Scientist: The target is small ribosomal subunit protein uS10, from Bacteria candidate phyla: MFLHSCICSLQFMPKGRIRVRLKAYDARIIDACCQQILDTAIRTGAKVIGPVPLPTDKQHFNVARSPFTDKDSREDFMIKTHKRLIDIVEPTDKTIDQLMHLELPAGVDIEIKM

The starting binder is a nanobody: QVQLQESGGGLVQAGGSLRLSCAASGFTSPILIMGWYRQAPGKEREFVAAIHRDGDAYYADSVKGRFTISRDNAKNTVYLQMNSLKPEDTAVYYCAALGYGYGGLRSYWGQGTQVTVSS

Folding the sequences together gives this model.
Amino acid sequence: MFLHSCICSLQFMPKGRIRVRLKAYDARIIDACCQQILDTAIRTGAKVIGPVPLPTDKQHFNVARSPFTDKDSREDFMIKTHKRLIDIVEPTDKTIDQLMHLELPAGVDIEIKM
Amino acid sequence: QVQLQESGGGLVQAGGSLRLSCAASGFTSPILIMGWYRQAPGKEREFVAAIHRDGDAYYADSVKGRFTISRDNAKNTVYLQMNSLKPEDTAVYYCAALGYGYGGLRSYWGQGTQVTVSS
């Protein structure tokens, strides 16, 4: 920071923010993927906010145990969709390059907003 | 099977223009990011430009103001308009796409198209 011209010439606006949203049915998988993304961003010199857990989507299903049983013989199933948010701040050209080389396993859905 | 096919490369004089195209097929979801890389002989592959499916674009500093990336989501096609070409832009240009083919998220790469800029 320069003493005599610190206001107008010393602060560069970041190129922007990359917002990464992940969804998965398995929390262990989503957390591993979040760590992979964090490591990538940090190695390229970007700053990271998160991962922030977003509200888990819960979907209930009621299924009869047999098509020939009465309604009182039913089972409930719940499917949880875990969600995480990561913000990458001040991404570099190398950050974009590394995101283009990203590999995630099946069972993780990702949205990247640039 | 995921396939990326580049076209539009060729020989051009310095100061000229070329437009590259890359058509993608075999993805199971809308492609998240499409982009272009290039590799000159004896050098490592370098990032050129990328465009998100929402239309937000990002460029390497060496090509800003000269190259424009665009995409047609209905055709799964990305374009690179290259203007004010320099001999330093001579390279094989590769199309890249980040998306879902079979299995998880990963990058896919084309075979490349040669761009040669003569002085």
């Amino acid at each position: 920071m320069f003493l005599h011209s610190c206001i107008c010439s010393l602060q560069f606006m970041p190129k922007g923010r990359i917002r990464v949203r992940l969804k998965a049915y398995d929390a262990r998988i989503i957390d591993a993927c979040c760590q992979q993304i964090l490591d990538t961003a940090i190695r390229t010199g970007a700053k990271v906010i998160g991962p922030v857990p977003l509200p888990t989507d819960k979907q209930h299903f009621n299924v009869a145990r047999s098509p020939f049983t009465d309604k009182d013989s039913r089972e409930d199933f719940m499917i949880k969709t875990h969600k995480r948010l990561i913000d990458i701040v001040e991404p570099t050209d190398k950050t974009i390059d590394q995101l283009m080389h990203l590999e995630l396993p099946a069972g993780v859905d990702i949205e990247i907003k640039m | 099977q995921v396939q990326l096919q580049e076209s539009g490369g060729g020989l051009v004089q310095a100061g000229g223009s070329l437009r590259l195209s890359c058509a993608a097929s075999g993805f199971t979801s809308p492609i998240l990011i499409m982009g272009w890389y290039r590799q000159a002989p004896g050098k490592e592959r370098e990032f050129v430009a990328a465009i998100h499916r929402d239309g937000d674009a990002y460029y390497a500093d060496s090509v800003k103001g000269r190259f424009t990336i665009s995409r047609d989501n209905a055709k799964n096609t990305v374009y690179l308009q290259m203007n004010s070409l320099k001999p330093e832009d001579t390279a094989v240009y590769y199309c890249a796409a980040l998306g879902y083919g079979y299995g998880g998220l990963r990058s896919y790469w084309g075979q490349g198209t040669q761009v040669t800029v003569s002085s």

Where do they meet?

Colleague: Mainly along the target's Asp93 to His101 helix, the following loop, and the strand through Ile110 and Ile112. The binder's framework Tyr37, Phe47 and Trp109 cover the helix, while CDR3 follows the loop and strand. Numbering is sequential along each chain, without an antibody scheme. Every structure and binding effect here is computed, not measured.

Scientist: The first round is G104E. Binder Gly104, in CDR3, grazes target Leu104, Pro105 and Ala106. Is the swap harmful or helpful?

Colleague: Roughly neutral in the prediction, so the start remains the running best. Glutamate rests against target Pro105, suggesting there is room for a side chain.

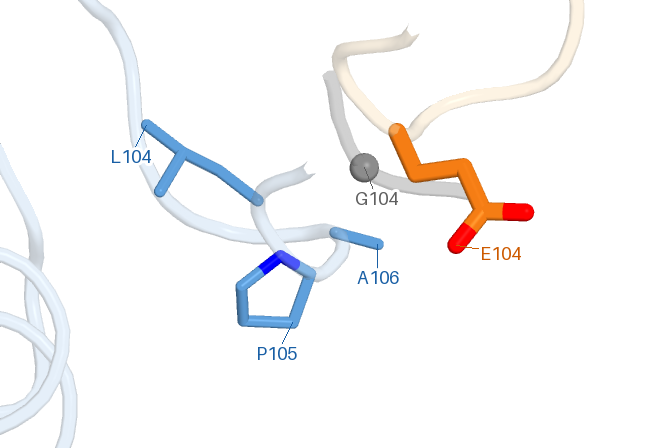
G104E beside target Leu104, Pro105 and Ala106, with the old side chain gray, the new one orange and target residues blue. Throughout, dashed lines are the polar contacts of just the one model drawn; the description keeps to bonds found in a majority of the models.

Scientist: Binder Arg106, in CDR3, lies against target Glu103. Is R106F likely to gain or lose affinity?

Colleague: Likely to lose it. No reliable bound arrangement emerges, though a positive side chain plausibly suits that acidic neighbour better than a ring does.

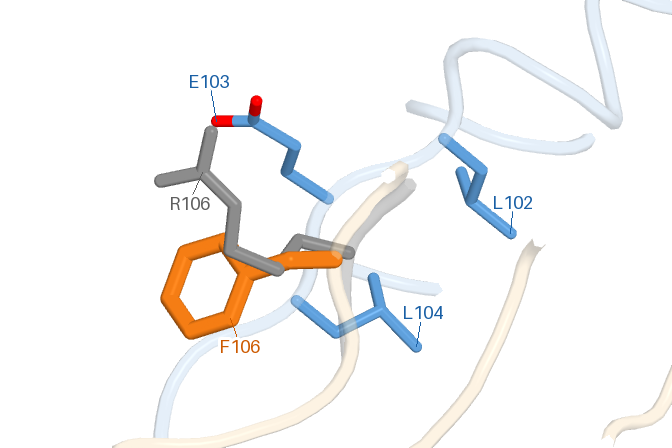
R106F near target Leu102, Glu103 and Leu104.

Scientist: Binder Tyr59, in CDR2, brushes target Asp93, and binder Gly104 skims the target loop. Tighter or looser after Y59L with G104R?

Colleague: Tighter, as predicted, making this the running best. Leu59 has no lasting contact, while Arg104 forms a salt bridge with target Glu103. That pairing may help, but neither swap is tested alone.

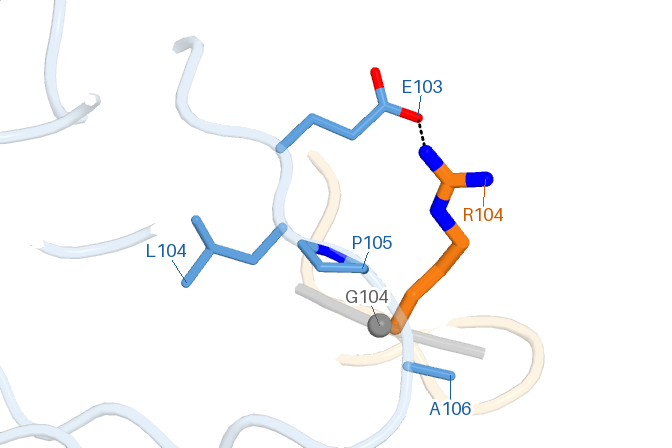
G104R with target Glu103 through Ala106.

Scientist: Next come D56S and A97F. Binder Asp56, in CDR2, lightly touches target Lys113 and Met114, and binder Ala97, in CDR3, grazes target Met100. Harmful or helpful?

Colleague: Predicted to be very harmful, with no dependable complex. The phenylalanine may crowd the base of CDR3, but the two effects cannot be separated.

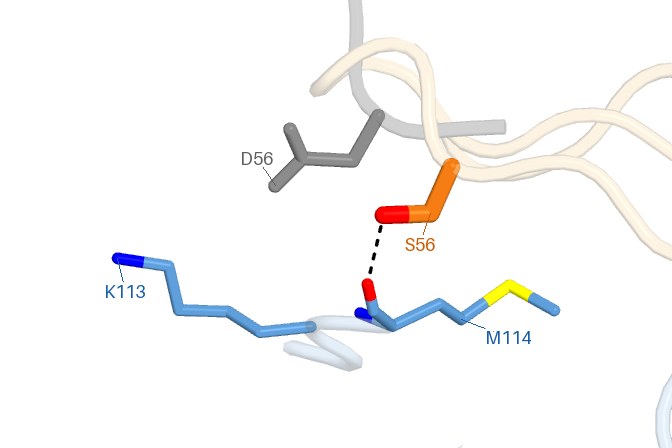
D56S beside target Lys113 and Met114.

Scientist: Binder Ile33, in CDR1, sits against target Met100 and Ile112. Should I33L gain or lose affinity?

Colleague: It is expected to gain, and becomes the running best. Leu33 keeps only target Met100, while binder Phe47 picks up target Asp97. The contacts hardly explain the gain; perhaps leucine's branching fits the helix better.

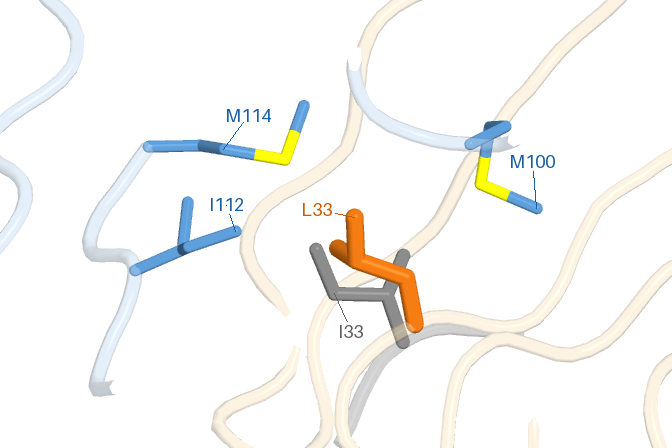
I33L with target Met100, Ile112 and Met114.

Scientist: Binder Ser107, in CDR3, skirts target Met100 through Glu103. Tighter or looser after S107R?

Colleague: Far looser, by prediction, and the binder finds no convincing placement. Arginine may be too large here, even with an acid nearby.

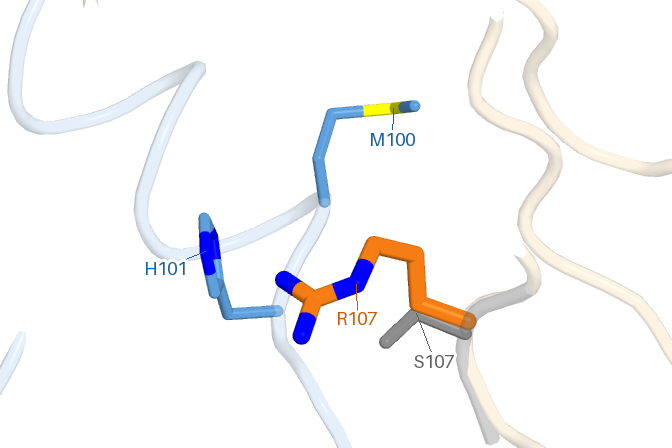
S107R near target Met100 and His101.

Scientist: Now L32W with L105R. Binder Leu32, in CDR1, contacts target Ile112. Binder Leu105, in CDR3, nestles among target Leu102, Leu104 and Ile110, sharing a backbone hydrogen bond with that Leu104. Does the pair harm or help?

Colleague: It greatly harms predicted binding, leaving no trustworthy pose. Burying a charge among hydrophobic residues is probably costly, though the bulky tryptophan could contribute.

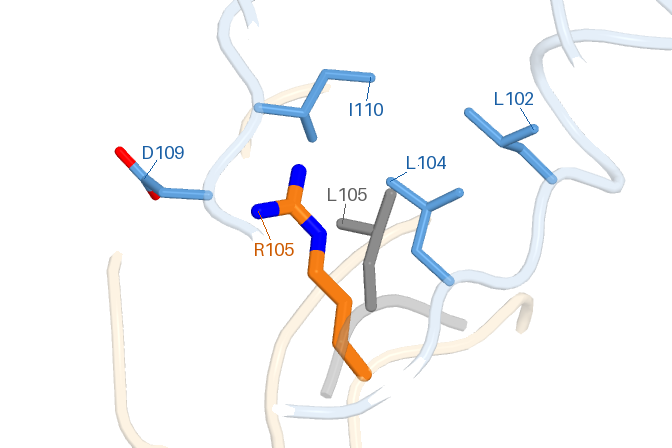
L105R laid onto the earlier design's pose, with target Leu102, Leu104, Asp109 and Ile110.

Scientist: Binder His52, in CDR2, hydrogen-bonds to the backbone of target Ile112 and touches target Met114. How do you assess affinity after H52F?

Colleague: A gain is predicted, and this becomes the running best. Phe52 meets target Ile18, Ile112, Lys113 and Met114, and binder Ala96 reaches target Met100. Broader nonpolar packing apparently outweighs losing both histidine's hydrogen bond and one from binder Tyr100 to target Asp109.

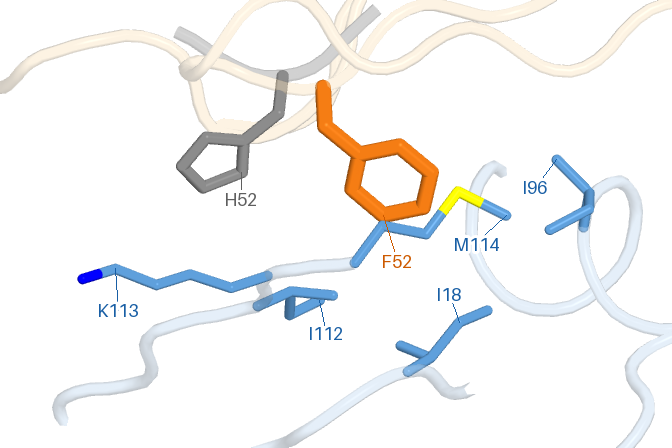
H52F among target Ile18, Ile96, Ile112, Lys113 and Met114.

Scientist: Binder Leu33 now rests on target Leu99 and Met100. Tighter or looser with L33F?

Colleague: Looser, as modelled. The ring keeps both contacts and adds target Ile112. Binder Leu98 gains target Met100, but binder Arg106 leaves target Glu103. The extra bulk may disturb how the binder sits.

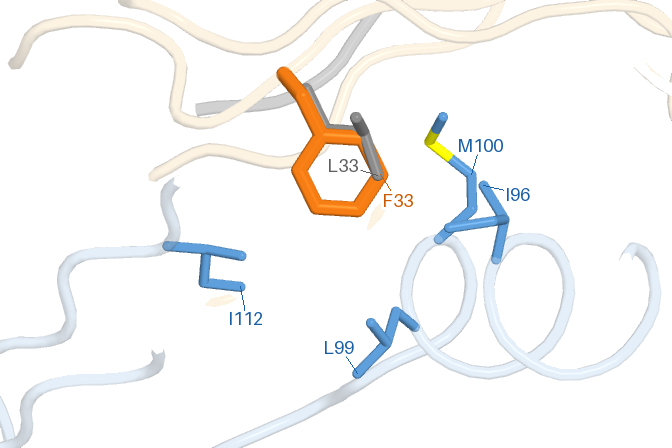
L33F with target Ile96, Leu99, Met100 and Ile112.

Scientist: Binder Ala50, in CDR2, just reaches target Ile96 and Met100. Is A50V harmful or helpful?

Colleague: Neither, by prediction, so it is not kept. Valine presses against both, and binder Leu98 gains target Met100. A little extra hydrophobic bulk seems tolerated without clear benefit.

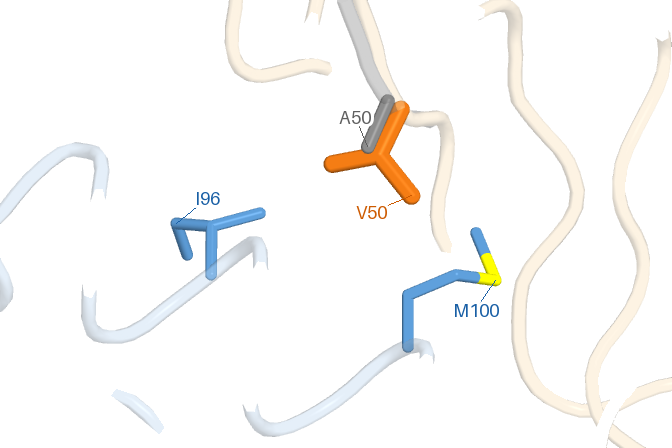
A50V beside target Ile96 and Met100.

Scientist: Back to binder Leu33, against target Leu99 and Met100. Would L33W gain or lose affinity?

Colleague: A large loss is expected. Tryptophan touches target Ile96, Leu99, Met100 and Ile112, while binder Leu98 loses target Leu102. The decline from leucine through phenylalanine to tryptophan suggests a size limit that added contacts cannot offset.

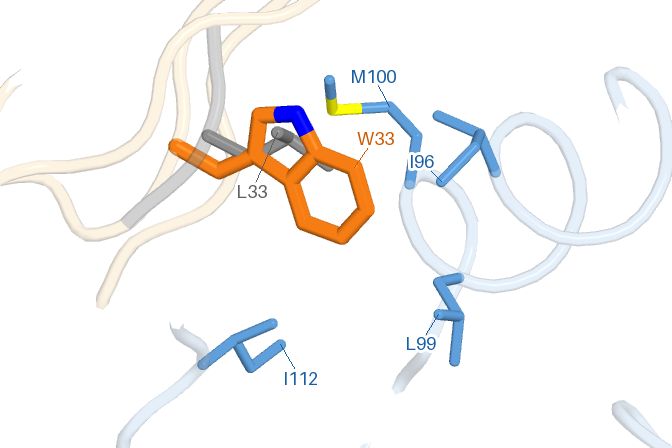
L33W with target Ile96, Leu99, Met100 and Ile112.

Scientist: Binder Asp56 only brushes target Met114. Tighter or looser after D56Y?

Colleague: Neither, really, in the prediction, so aspartate stays. Tyrosine leans on target Met114, whose backbone gains a hydrogen bond from binder Asp54. Binder Leu98 gains target Met100, but binder Phe52 loses target Lys113, so the changes may cancel.

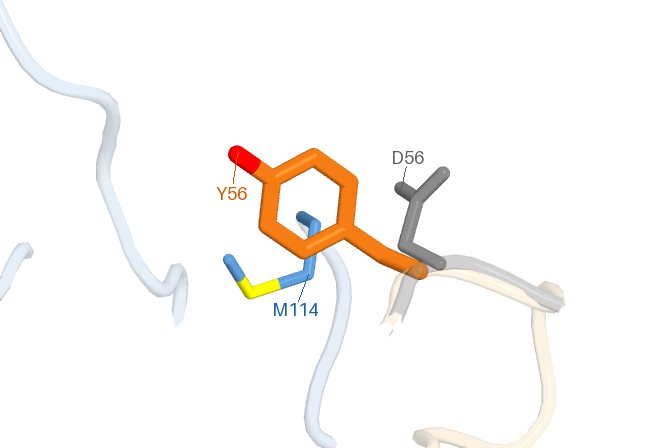
D56Y beside target Met114.

Scientist: Consider Y58L with L105I. Binder Tyr58, in CDR2, hydrogen-bonds to the target's Pro91 and Asp93 backbones and Asp93 side chain, and lies against its Asp93, Ile96 and Met114. Binder Leu105 sits among target Leu102, Leu104 and Ile110. Harmful or helpful?

Colleague: Very harmful, as computed. Leu58 retains only target Ile96 and Met114. Ile105 keeps its backbone bond but loses target Leu102. Binder Tyr37 also loses target His101 and its bond to the target Asp97 backbone, although binder Asp61 escapes the like charge of target Asp93. Lost hydrogen bonds, altered branching or both could be responsible.

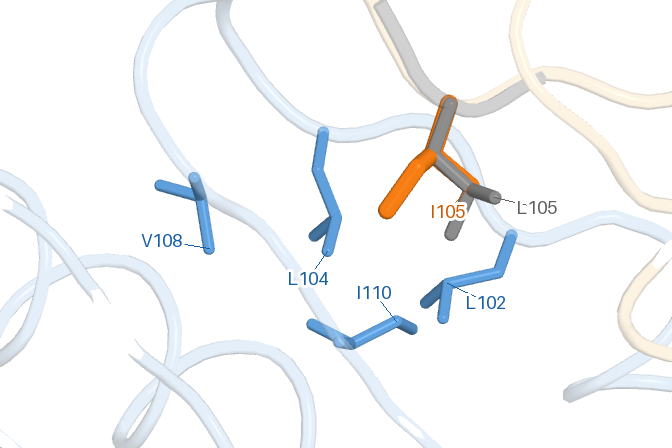
L105I among target Leu102, Leu104, Val108 and Ile110.

Scientist: Binder Phe52 covers target Ile18 and Ile112 through Met114, and binder Asp56 grazes that methionine. Is F52E with D56L likely to gain or lose affinity?

Colleague: Likely to lose it. Glu52 keeps only target Met114, and Leu56 skims target Lys15 and Gly16. Binder Leu33 and Leu98 gain contacts, but CDR3 loses its hold on target Ala106 and its bonds to the target Leu104 and Val108 backbones. The pair may shift the binder, perhaps because glutamate suits the nonpolar patch poorly.

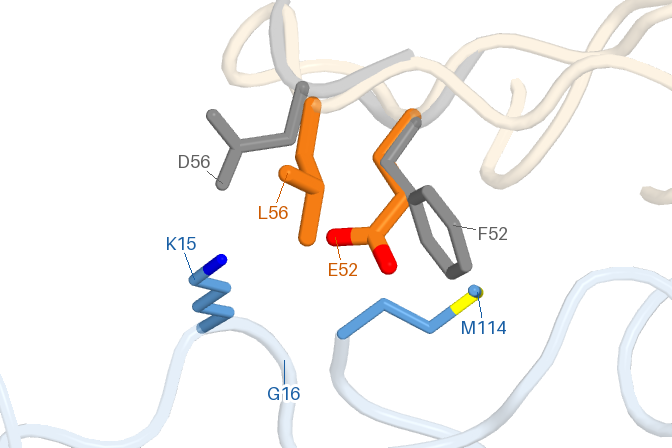
F52E and D56L near target Lys15, Gly16 and Met114, with the old binder laid onto the new pose.

Scientist: Binder Ala50 still lightly touches target Ile96 and Met100. Tighter or looser after A50R?

Colleague: Predicted to be far looser, with no credible docking. A hydrophobic space that accepts valine probably cannot house a long, charged side chain.

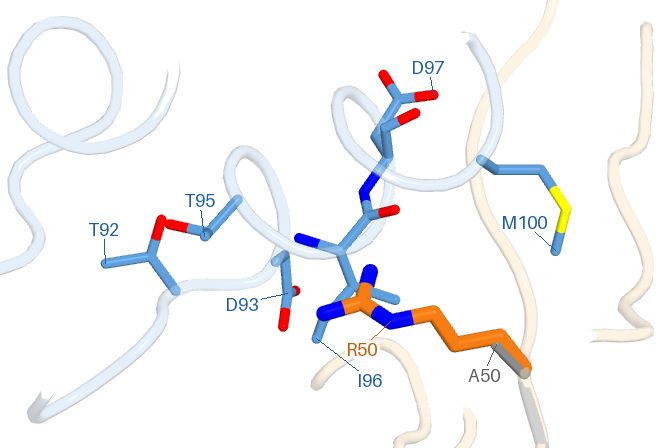
A50R laid onto the earlier design's pose, near target Asp93, Ile96, Asp97 and Met100.

Scientist: Binder Tyr58 bonds to target Pro91 and Asp93 and contacts target Ile96 and Met114. Does Y58H harm or help?

Colleague: It is computed as roughly neutral, and tyrosine stays. Histidine keeps a hydrogen bond to target Asp93 and lies against it and target Ile96, which may suffice. Its backbone bonds and target Met114 contact go, and binder Phe52 loses target Lys113.

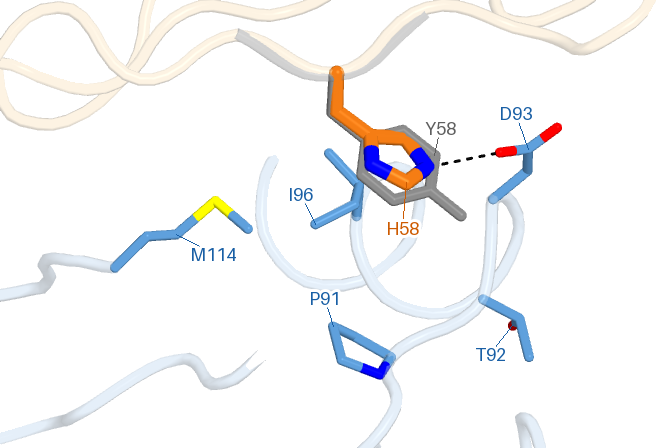
Y58H with target Pro91, Asp93, Ile96 and Met114.

Scientist: In CDR3, binder Gly103 grazes target Ala106, and binder Ser107 skirts target Met100 through Leu102. Would G103F with S107L gain or lose affinity?

Colleague: It is expected to lose a great deal. Phe103 meets target Ala106, Leu107 meets target Met100 and His101, and binder Leu98 gains that methionine. However, binder Tyr37 and Ala96 lose it, and Tyr37 drops its bond to the target Asp97 backbone. The added bulk may displace existing contacts, though neither swap is isolated.

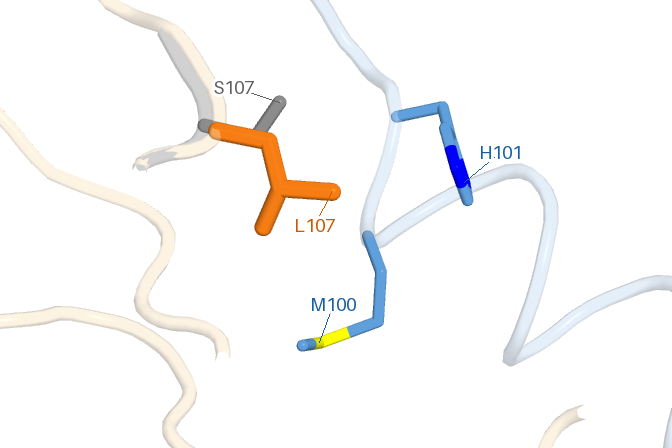
S107L beside target Met100 and His101.

Scientist: Again take binder Tyr58, bonded to target Pro91 and Asp93. Tighter or looser after Y58K?

Colleague: Neither, as modelled, so the running best stands. Lysine forms a salt bridge with target Asp93 and lies along target Ile96 and Met114, plausibly replacing both the polar and nonpolar roles of tyrosine.

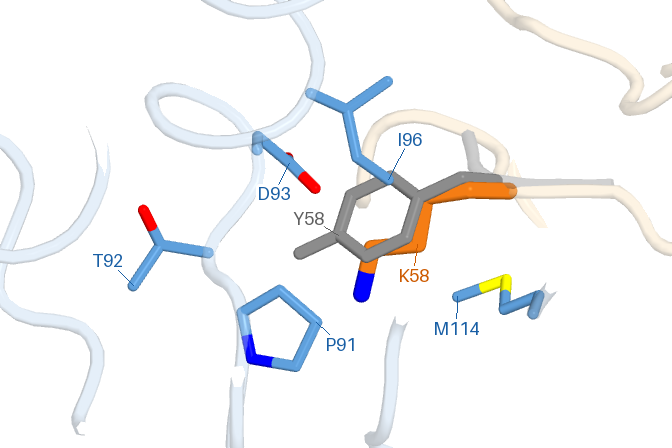
Y58K with target Pro91, Asp93, Ile96 and Met114.

Scientist: In CDR3, binder Leu98 contacts target Leu102. Binder Tyr100 hydrogen-bonds to the target Val108 and Ile110 backbones and rests on that isoleucine. Is L98P with Y100E harmful or helpful?

Colleague: Severely harmful in the prediction, with no reliable complex. Proline may distort CDR3, and glutamate may fail to replace tyrosine's bonds and packing; either could account for it.

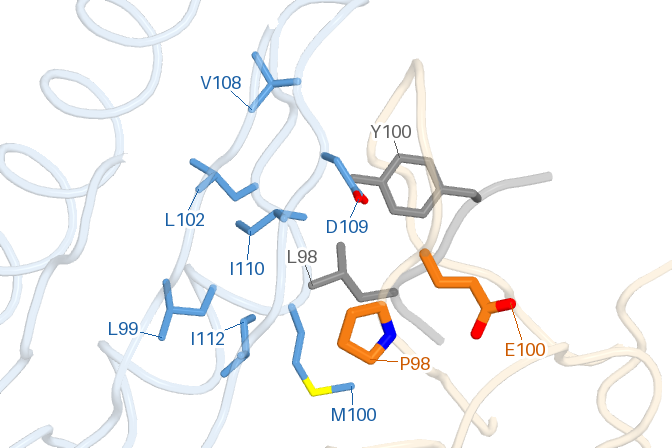
L98P and Y100E near target Leu102, Val108, Asp109 and Ile110.

Scientist: Which design is best overall?

Colleague: The one carrying I33L, H52F, Y59L and G104R. It is predicted to bind far better than the start, with a confidently modelled interface: QVQLQESGGGLVQAGGSLRLSCAASGFTSPILLMGWYRQAPGKEREFVAAIFRDGDAYLADSVKGRFTISRDNAKNTVYLQMNSLKPEDTAVYYCAALGYGYGRLRSYWGQGTQVTVSS

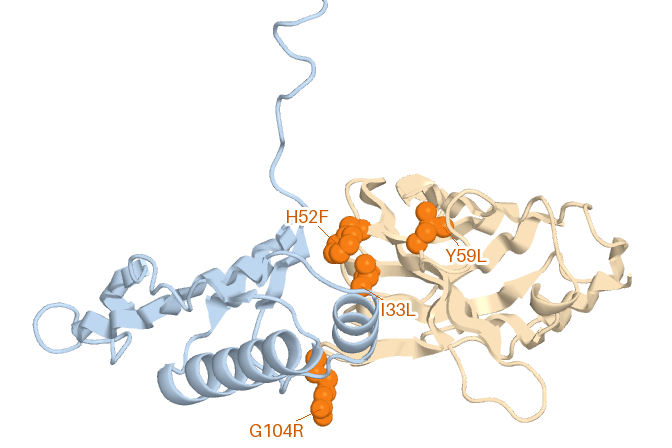
The whole final complex, with the target pale blue, the binder pale orange and side chains that differ from the start as orange spheres.

Scientist: So what does this target want from a binder?

Colleague: The predictions favor well-fitted hydrophobic side chains edged by hydrogen bonds. The clearest preferences are leucine at binder position 33, against target Leu99 and Met100, and phenylalanine at 52, against target Ile18 and the strand's end.

Binder Tyr37, Phe47 and Trp109 hold the helix, binder Leu105 fills the patch of target Leu102, Leu104 and Ile110, and binder Tyr100 bonds to the target backbone, though none is changed alone. Binder position 58 seems to need a partner for target Asp93 that also covers target Ile96; tyrosine, histidine and lysine all serve. Arginine is favored over phenylalanine at binder 106, beside target Glu103. The case for binder Arg104 is less certain, since it arrives with Leu59 and ends up against target Ala106 without its salt bridge.

The predictions disfavor aromatic rings at binder 33 and arginine at 50 or 107. Paired swaps also caution against charge at binder 52, 100 or 105. Extra contacts alone are a poor guide, especially around target Met100, where room appears limited.